Nanobody variants against Listeria accessory gene regulator protein A

The starting design was a nanobody modelled against strands and a loop near the C-terminus of its target, Listeria accessory gene regulator protein A. All structures and binding effects described here were computed, and none was measured.

Target sequence: MNIFLIEDDFLHREFIENGILTSTQKLGIISEMHTISNIPAFIEQLEKVPVMDNDIYFLDIDLKEILSGIDIAELIRRKNPHCYLYFITAFENKGIEIINRQILPSGYLTKNPDNLDSISEQLLSTFKTIQEKEMQKALTGDIVLKNGSERVFLRKKDIVFIQTLKGSKNYSEINCKNRSLFVRYPISVLKELFEETNFYTNLKSFIINTNEITLIDRKLGIIHFDYGYELYASKKIIDKLLKHLNS

Starting nanobody: AVQLQASGGGFVQPGGSLRLSCAASGFTRSRTNIGWFRQAPGKEREFVSYIITGDGTTYYEDSVKGRFTISRDNSKNTVYLQMNSLRAEDTATYYCAAGRVSDTDDKYYDYWGQGTQVTVSS

Modelled complex:
């Protein structure tokens, strides 16, 4: 999961970051924390990088910028209607504007300027809610993997391809649209999760999301994907894949 | 609908140059393989060159390497074949073709344009 924090007050940011880190560690959530200090650069990247359904945004409404937290939230929601979007606010009543702009936030957190530690309990409760929603999605066909003491939450639609980690057949590399992860699962075990899907699993060392293939260069032995991925394969592997795609 | 239109053929003397154009439309994917093939009378259709849109990867048949250059105009969705140092053996009908698989075998190309005639003669 990717977690984004947009808060321009240095002290508030530190407390919120610590609350997020403590909550994810306590719940065993694998995440990557992105604290945004350059809002214009973030907006530019937002246009280029996909927003995933399990991305988490924490937005201060009262940013000291040309764009408010509500403006940024609207941009994020235009990209993905399903991601987790939380406002952090102190005593401001912006609810009517948020409703009228159809932002549909996942929730609100209140910060008390006189006791910034109060945010930590709200953050833990927020992550418990997110974890419960992700677990319910796993029961309906999404993937939850145990990776040591941590849980990995994946959507099949976010996976581009999976391959055996070279030199370690008990590990697999899962290549998603905006990140890669390593999990302690043999690829043969992972294949069972993709039965009756568009994924091609009849290869020794690969599981390929066939919907994500953009082009196959048979001459040069390259399977092309978007998101900066390409997979080099023997002509034998490519011919097996092409036979499947043409059937 | 995917459409390919080849143009720019003509008559040229040995050692001369021509530029063929392939206007491609109806492709919605980030990458497409666009290739040139040629067929002389009484001969089998043969591969000339391909380009992959998006990253610009190219491949050439050995007999045209160094003489022919395939390129793409990103703003016009047009693929060019610049043919230099033309020889009599380059005389053929030239076809542009497209597909989702890059290879020298024409069976991997799903869409074909009409041919344009290139004649190299003194």
């Amino acid at each position: 999961m990717n977690i984004f924090l947009i808060e321009d007050d240095f002290l508030h940011r530190e407390f919120i970051e610590n609350g997020i880190l403590t909550s994810t560690q306590k719940l065993g959530i694998i995440s990557e924390m992105h604290t945004i200090s350059n809002i214009p650069a973030f907006i530019e990247q937002l246009e280029k990088v996909p927003v995933m359904d399990n991305d988490i945004y924490f937005l201060d409404i009262d940013l000291k910028e040309i764009l408010s937290g509500i403006d940024i939230a609207e941009l994020i929601r235009r990209k993905n209607p399903h991601c987790y979007l939380y406002f952090i606010t102190a005593f401001e009543n912006k609810g009517i504007e948020i409703i009228n702009r159809q932002i549909l936030p996942s929730g609100y957190l209140t910060k008390n300027p006189d006791n910034l530690d109060s945010i930590s309990e709200q953050l833990l409760s927020t992550f418990k809610t997110i974890q419960e929603k992700e677990m319910q999605k796993a029961l309906t066909g999404d993937i939850v993997l145990k990776n040591g003491s941590e849980r990995v939450f994946l959507r099949k639609k976010d996976i581009v391809f999976i391959q055996t980690l070279k030199g370690s057949k008990n590990y697999s590399e899962i290549n998603c649209k905006n990140r890669s992860l390593f999990v302690r699962y043999p690829i043969s075990v992972l294949k069972e999760l993709f039965e009756e899907t568009n994924f091609y699993t009849n290869l020794k060392s690969f599981i390929i999301n066939t919907n994500e293939i953009t082009l196959i260069d048979r001459k040069l032995g390259i399977i092309h994907f978007d998101y900066g991925y390409e997979l080099y394969a023997s002509k034998k592997i490519i011919d097996k894949l092409l036979k499947h795609l043409n059937s | 609908a995917v459409q390919l239109q080849a143009s720019g053929g003509g008559f040229v003397q040995p050692g001369g140059s021509l530029r063929l154009s392939c206007a491609a439309s109806g492709f919605t994917r980030s990458r497409t393989n666009i290739g040139w093939f040629r067929q002389a009378p009484g001969k089998e259709r043969e591969f000339v060159s391909y380009i992959i849109t998006g990253d610009g990867t190219t491949y050439y048949e050995d007999s045209v390497k160094g003489r022919f250059t395939i390129s793409r105009d990103n703003s016009k969705n047009t693929v060019y074949l610049q043919m230099n140092s033309l020889r009599a053996e380059d005389t053929a009908t030239y076809y542009c073709a497209a597909g989702r698989v890059s290879d020298t075998d024409d069976k991997y190309y799903d869409y074909w344009g009409q041919g344009t005639q290139v004649t190299v003669s003194s």

Numbering is sequential along each chain rather than by an antibody scheme, and every residue numbered above 200 belongs to the target. CDR3 formed backbone hydrogen bonds with Ile216, Arg218 and Lys219. CDR2 lay against Leu215, Asp217 and Lys219, while CDR1 reached Thr214, His224 and Asp226. Each variant was built on and compared with the best design so far, called the parent sequence.

The first variant was Ser102Ala in CDR3, where serine rested against Asp217 and made backbone hydrogen bonds with Ile216, Arg218 and Lys219. The predicted effect was positive, and this became the parent sequence. Alanine kept those contacts, while Tyr59 gained a contact with Leu220 and Arg100 lost its hydrogen bond to the Ile213 backbone. The hydroxyl was apparently dispensable, and a methyl group may be easier to bury.

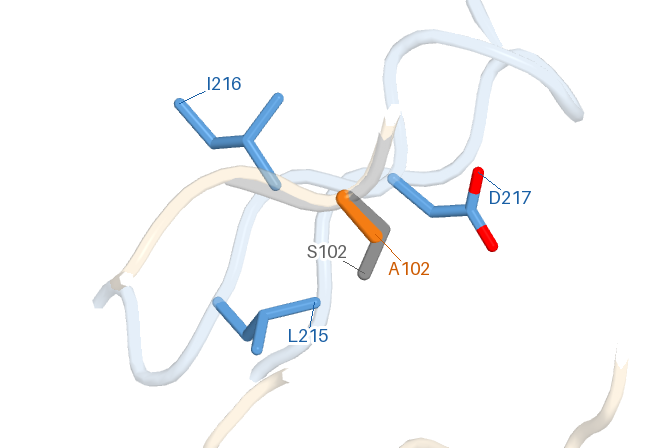
Ser102Ala beside target Leu215, Ile216 and Asp217, with the old side chain gray, the new one orange and target residues blue. These views use one predicted model apiece and draw its polar contacts as dashes; the discussion ignores those that don't recur across predictions.

Asp103Gly removed a CDR3 side chain that lay against Arg218 and formed a salt bridge with it. Predicted affinity decreased sharply. The variant could not be placed reliably on the target, plausibly because glycine both gave up the charge pair and loosened the loop.

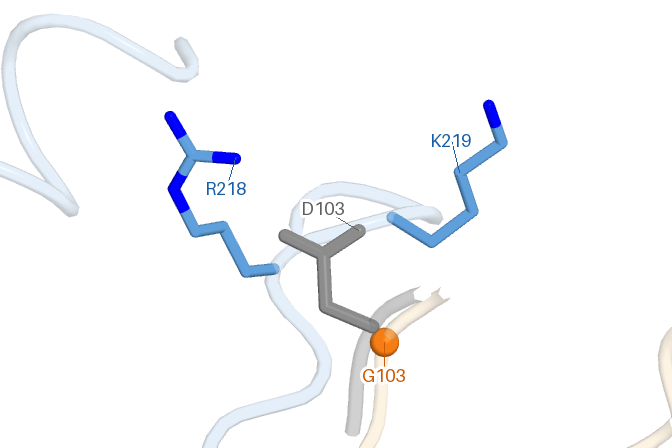
Asp103Gly laid onto the parent's pose, with target Arg218 and Lys219.

Asn33Glu/Ala102His changed a CDR1 residue that grazed Leu215, along with the alanine against Asp217. The pair was predicted to weaken binding greatly, and no dependable binding mode emerged. Histidine may have crowded the backbone pairing, but its effect could not be separated from that of the added charge.

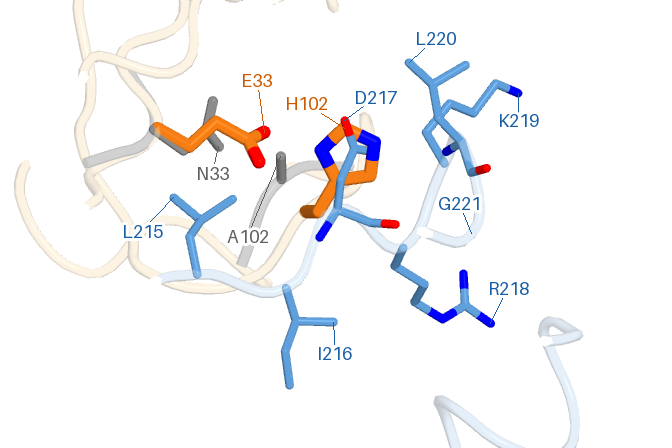
Asn33Glu/Ala102His laid onto the parent's pose, along target Leu215 through Gly221.

Asn33Trp altered only the asparagine that grazed Leu215. The predicted effect was strongly negative, leaving the nanobody's placement uncertain. Although tryptophan often sits well against leucine, there was probably too little room for it here.

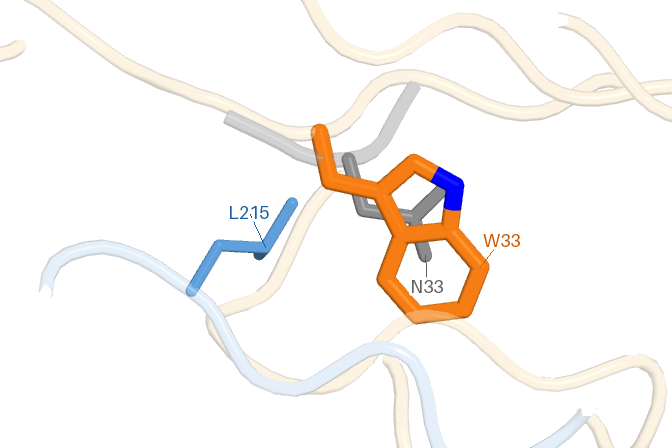
Asn33Trp near target Leu215.

Ala102Arg replaced the alanine that touched Asp217 and paired with the target backbone. Predicted affinity decreased. Arginine reached Leu215 and formed a salt bridge with Asp217, but its backbone bonded only to Ile216. Val101 gained contact with Arg218, whereas Tyr50 lost its Asp217 hydrogen bond and Lys219 contact, and Arg31 lost its salt bridge to Asp226. Accommodating the long side chain seemingly cost more than the new charge pair returned.

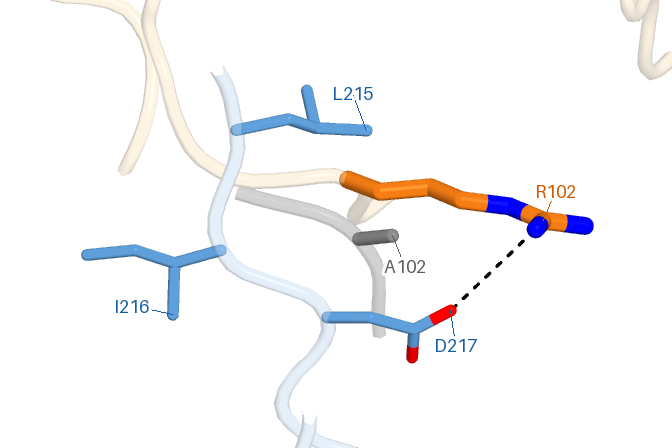
Ala102Arg with target Leu215, Ile216 and Asp217.

Tyr59Glu/Ala102Phe changed the same alanine and a CDR2 tyrosine lying against Lys219 and Leu220. This was predicted to weaken binding severely, and the complex was too uncertain to assign contacts. Losing the ring at 59, adding bulk at 102, or both could have been responsible.

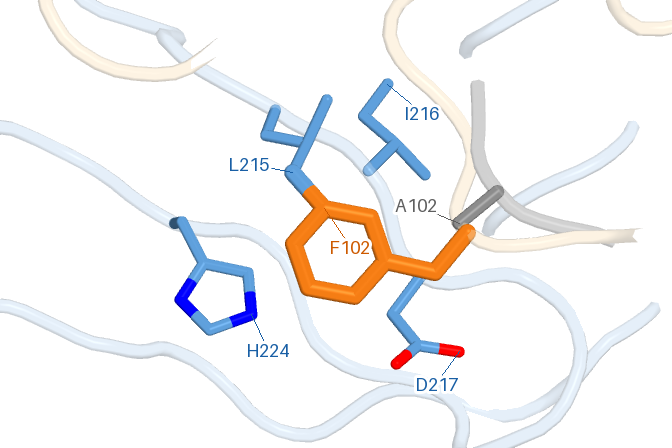
The Ala102Phe substitution with target Leu215, Ile216, Asp217 and His224.

Arg31Asn/Arg100Leu exchanged two arginines. In CDR1, Arg31 had touched Thr214, Leu215 and His224, hydrogen-bonded to Thr214 and the Phe225 backbone, and formed a salt bridge with Asp226. In CDR3, Arg100 had paired its backbone with that of Ile216. Predicted affinity increased, and both substitutions were carried forward. Asn31 kept only the Thr214 hydrogen bond, Leu100 kept the backbone bond, and Ile52 lost contact with Asp217. These contacts did not explain the gain. Less positive charge near a basic stretch of the target might have helped, but neither substitution was tried alone.

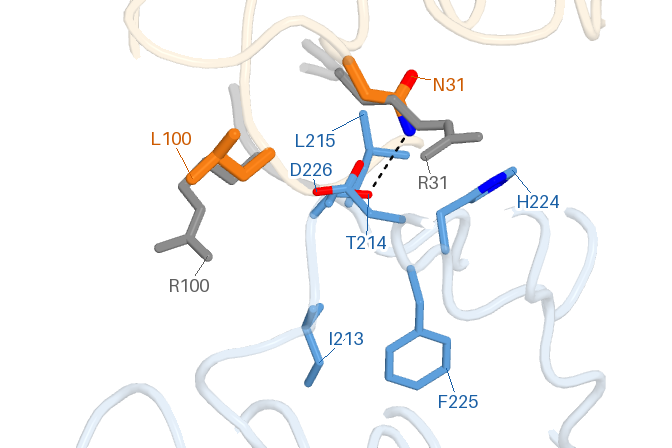
Arg31Asn/Arg100Leu with target Ile213 through Leu215 and His224 through Asp226.

Asp103Tyr put an aromatic ring in place of the salt-bridge partner of Arg218. The predicted effect was large and negative, with no trustworthy placement of the nanobody. Since glycine had fared similarly, the missing carboxylate was the simplest explanation.

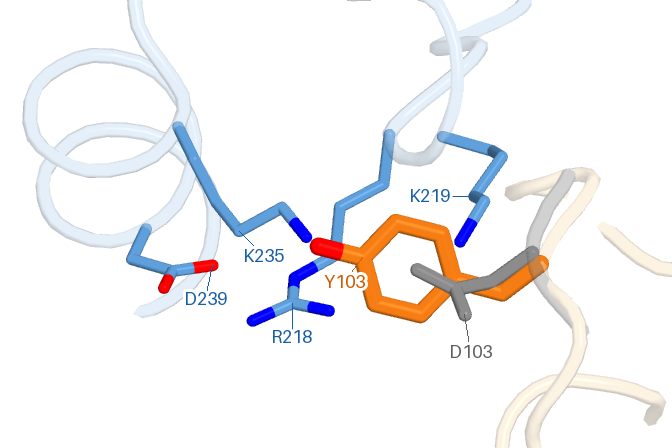
Asp103Tyr laid onto the parent's pose, with target Arg218, Lys219, Lys235 and Asp239.

Tyr108Arg replaced a CDR3 tyrosine that leaned on Arg218 and hydrogen-bonded to it. Predicted affinity was essentially unchanged, so the parent sequence stayed. Arg108 brought positive charge close to Arg218, and Ala102 lost its backbone bond with Lys219. Meanwhile Arg29 gained a Thr214 contact and a salt bridge with Asp226, which may have compensated.

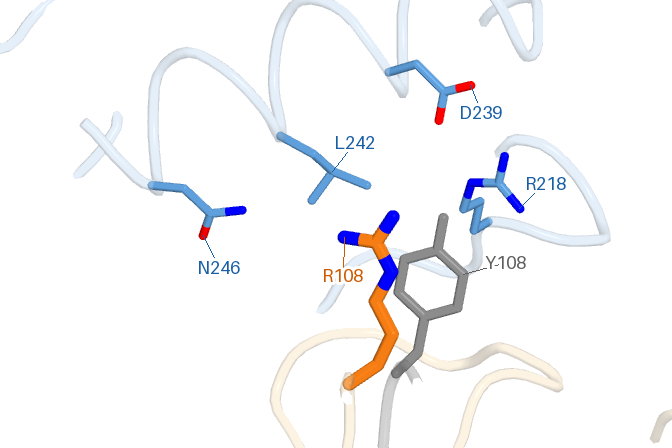
Tyr108Arg with target Arg218, Asp239, Leu242 and Asn246.

Tyr50Trp/Tyr59Leu changed two CDR2 tyrosines. Tyr50 had hydrogen-bonded to Asp217 and touched both it and Lys219, while Tyr59 had covered Lys219 and Leu220. A steep decrease in predicted affinity followed, and the binding mode became unclear. Tryptophan is larger and lacks the hydroxyl, and leucine offers no flat ring to the lysine chain, so either could have spoiled the fit.

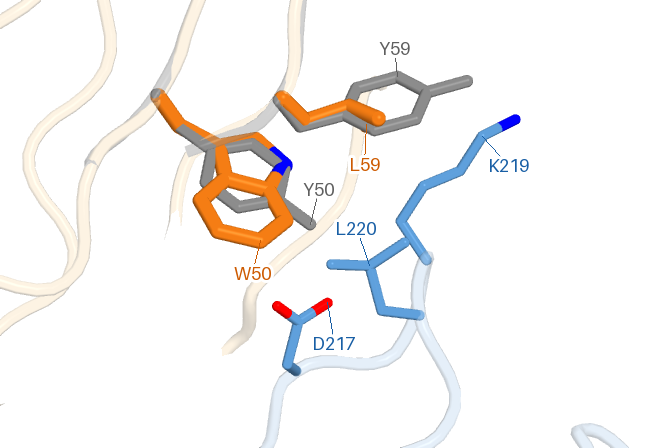
Tyr50Trp/Tyr59Leu laid onto the parent's pose, with target Asp217, Lys219 and Leu220.

Thr32Ala trimmed a CDR1 residue in marginal contact with Leu215. The predicted effect was neutral, and threonine was retained. Alanine was similarly peripheral, and Arg29 picked up a contact with Thr214. The threonine side chain apparently contributed little.

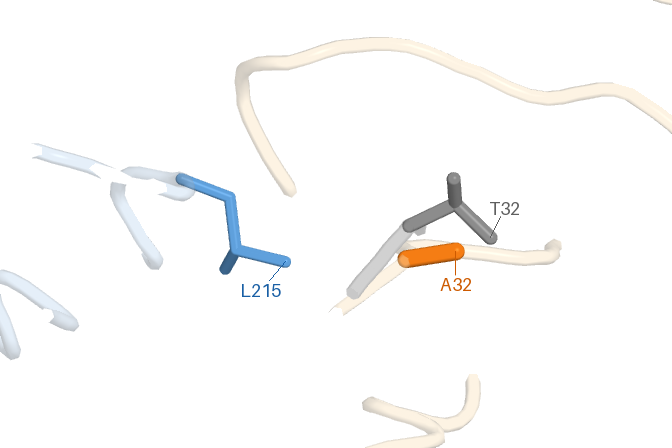
Thr32Ala near target Leu215.

Asn33Ala shortened the neighboring asparagine, which in this parent sequence sat against Leu215. It was predicted to strengthen binding and was carried forward. Alanine only brushed Leu215, so no new contact accounted for the gain. Taken with the tryptophan result, this suggested a tight spot where a small side chain avoids crowding and the cost of burying a polar group.

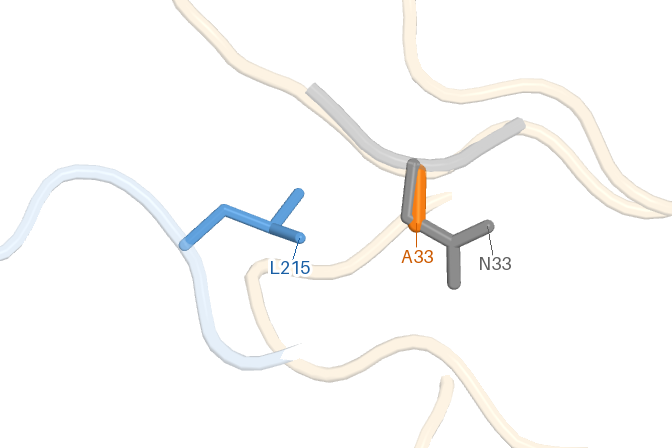
Asn33Ala near target Leu215.

Ala102Glu introduced an acid where alanine touched Asp217 and held the backbone bonds to Ile216, Arg218 and Lys219. Predicted affinity decreased greatly, and no reliable complex was obtained. Extra length and repulsion from Asp217 were both likely causes.

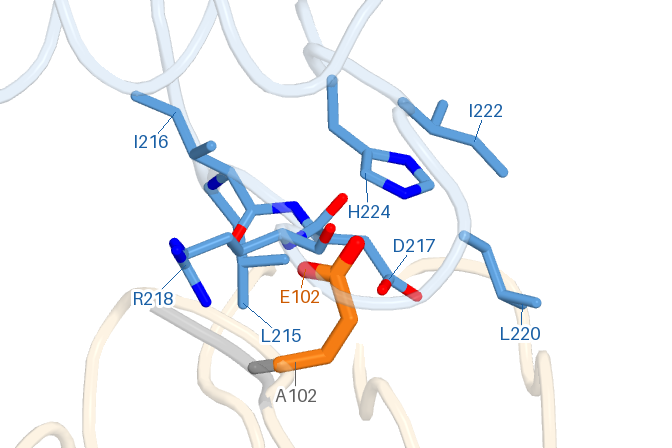
Ala102Glu laid onto the parent's pose, with target residues including Ile216, Asp217 and Arg218.

Thr104Ser removed a methyl group from a CDR3 residue resting on Lys219. This made little predicted difference and was not kept. Serine preserved the contact and added a hydrogen bond to Lys219, perhaps worth little in competition with water.

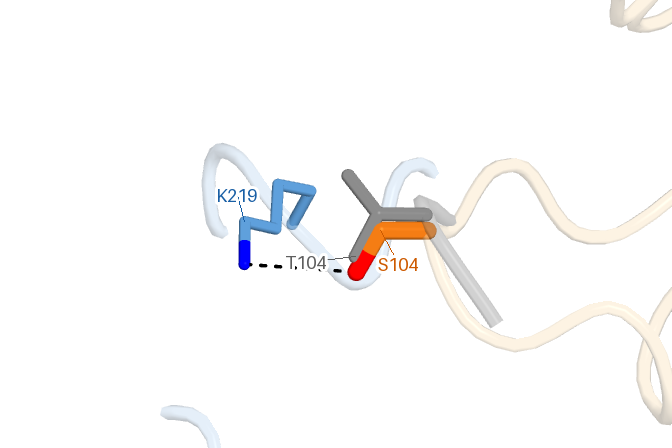
Thr104Ser beside target Lys219.

Gly99Ser added a side chain to a CDR3 glycine that skimmed Leu215. Predicted affinity held about level, and the parent sequence stood. Serine hardly reached Leu215 either, so it seemed to be tolerated without contributing.

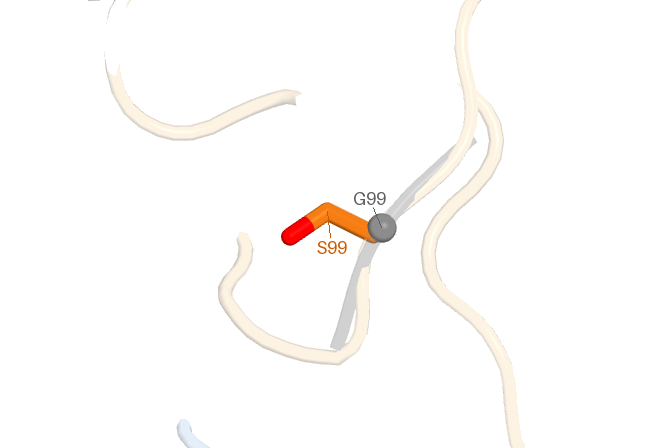
Gly99Ser, with no target residue close enough to be drawn.

Asn31Glu/Asp103Arg replaced the asparagine that hydrogen-bonded to Thr214 and touched Leu215, together with the aspartate paired with Arg218. The predicted effect was strongly negative, and the nanobody's position could not be established. Reversing the charge beside Arg218 was a likely cause given the other variants at 103, although Glu31 may also have mattered.

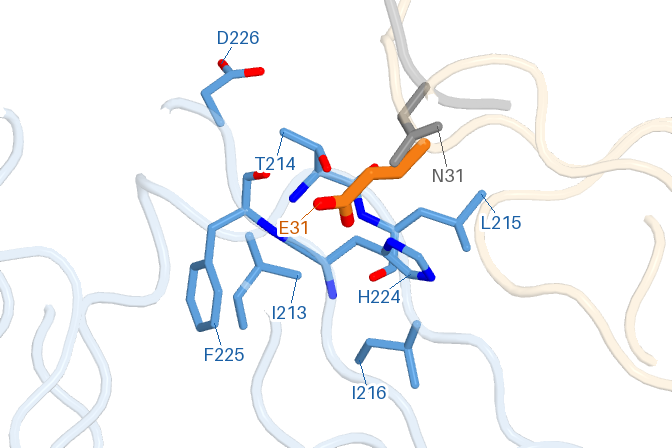
The Asn31Glu substitution laid onto the parent's pose, with target residues including Thr214, Leu215 and Asp226.

The best design overall was Arg31Asn/Asn33Ala/Arg100Leu/Ser102Ala. It was predicted to bind far better than the start, and its interface was modelled with confidence.

Final nanobody: AVQLQASGGGFVQPGGSLRLSCAASGFTRSNTAIGWFRQAPGKEREFVSYIITGDGTTYYEDSVKGRFTISRDNSKNTVYLQMNSLRAEDTATYYCAAGLVADTDDKYYDYWGQGTQVTVSS

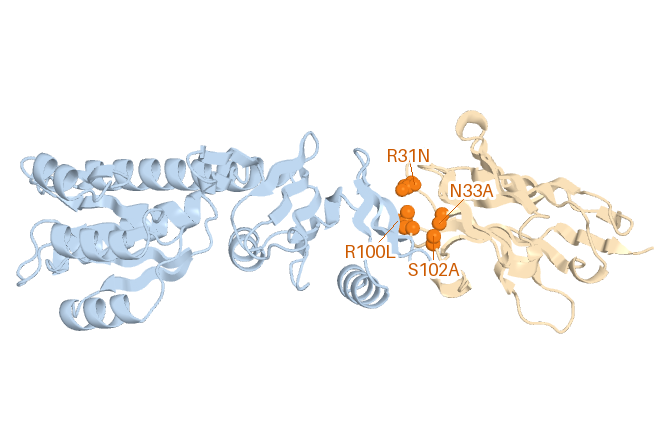
The whole final complex, with the target pale blue, the nanobody pale orange and side chains that differ from the start as orange spheres.

Against this target, the predictions favored a CDR3 whose backbone pairs with Ile216, Arg218 and Lys219 through positions 100 and 102, with Val101 against the helix residue Leu242. They preferred small, nonpolar alanine at 102 and 33, and an aspartate at 103 to meet Arg218. Asn31, bonded to Thr214, and Leu100 were favored as a pair over arginines. Tyr50 and Tyr59 covered Asp217, Lys219 and Leu220 and looked worth keeping, though neither was changed alone. Positions 32, 99, 104 and 108 each tolerated the one alternative tried. The predictions argued against bulk at 33, long or charged side chains at 102, and losing the acid at 103, and they did not reward a new salt bridge that came at the expense of backbone pairing.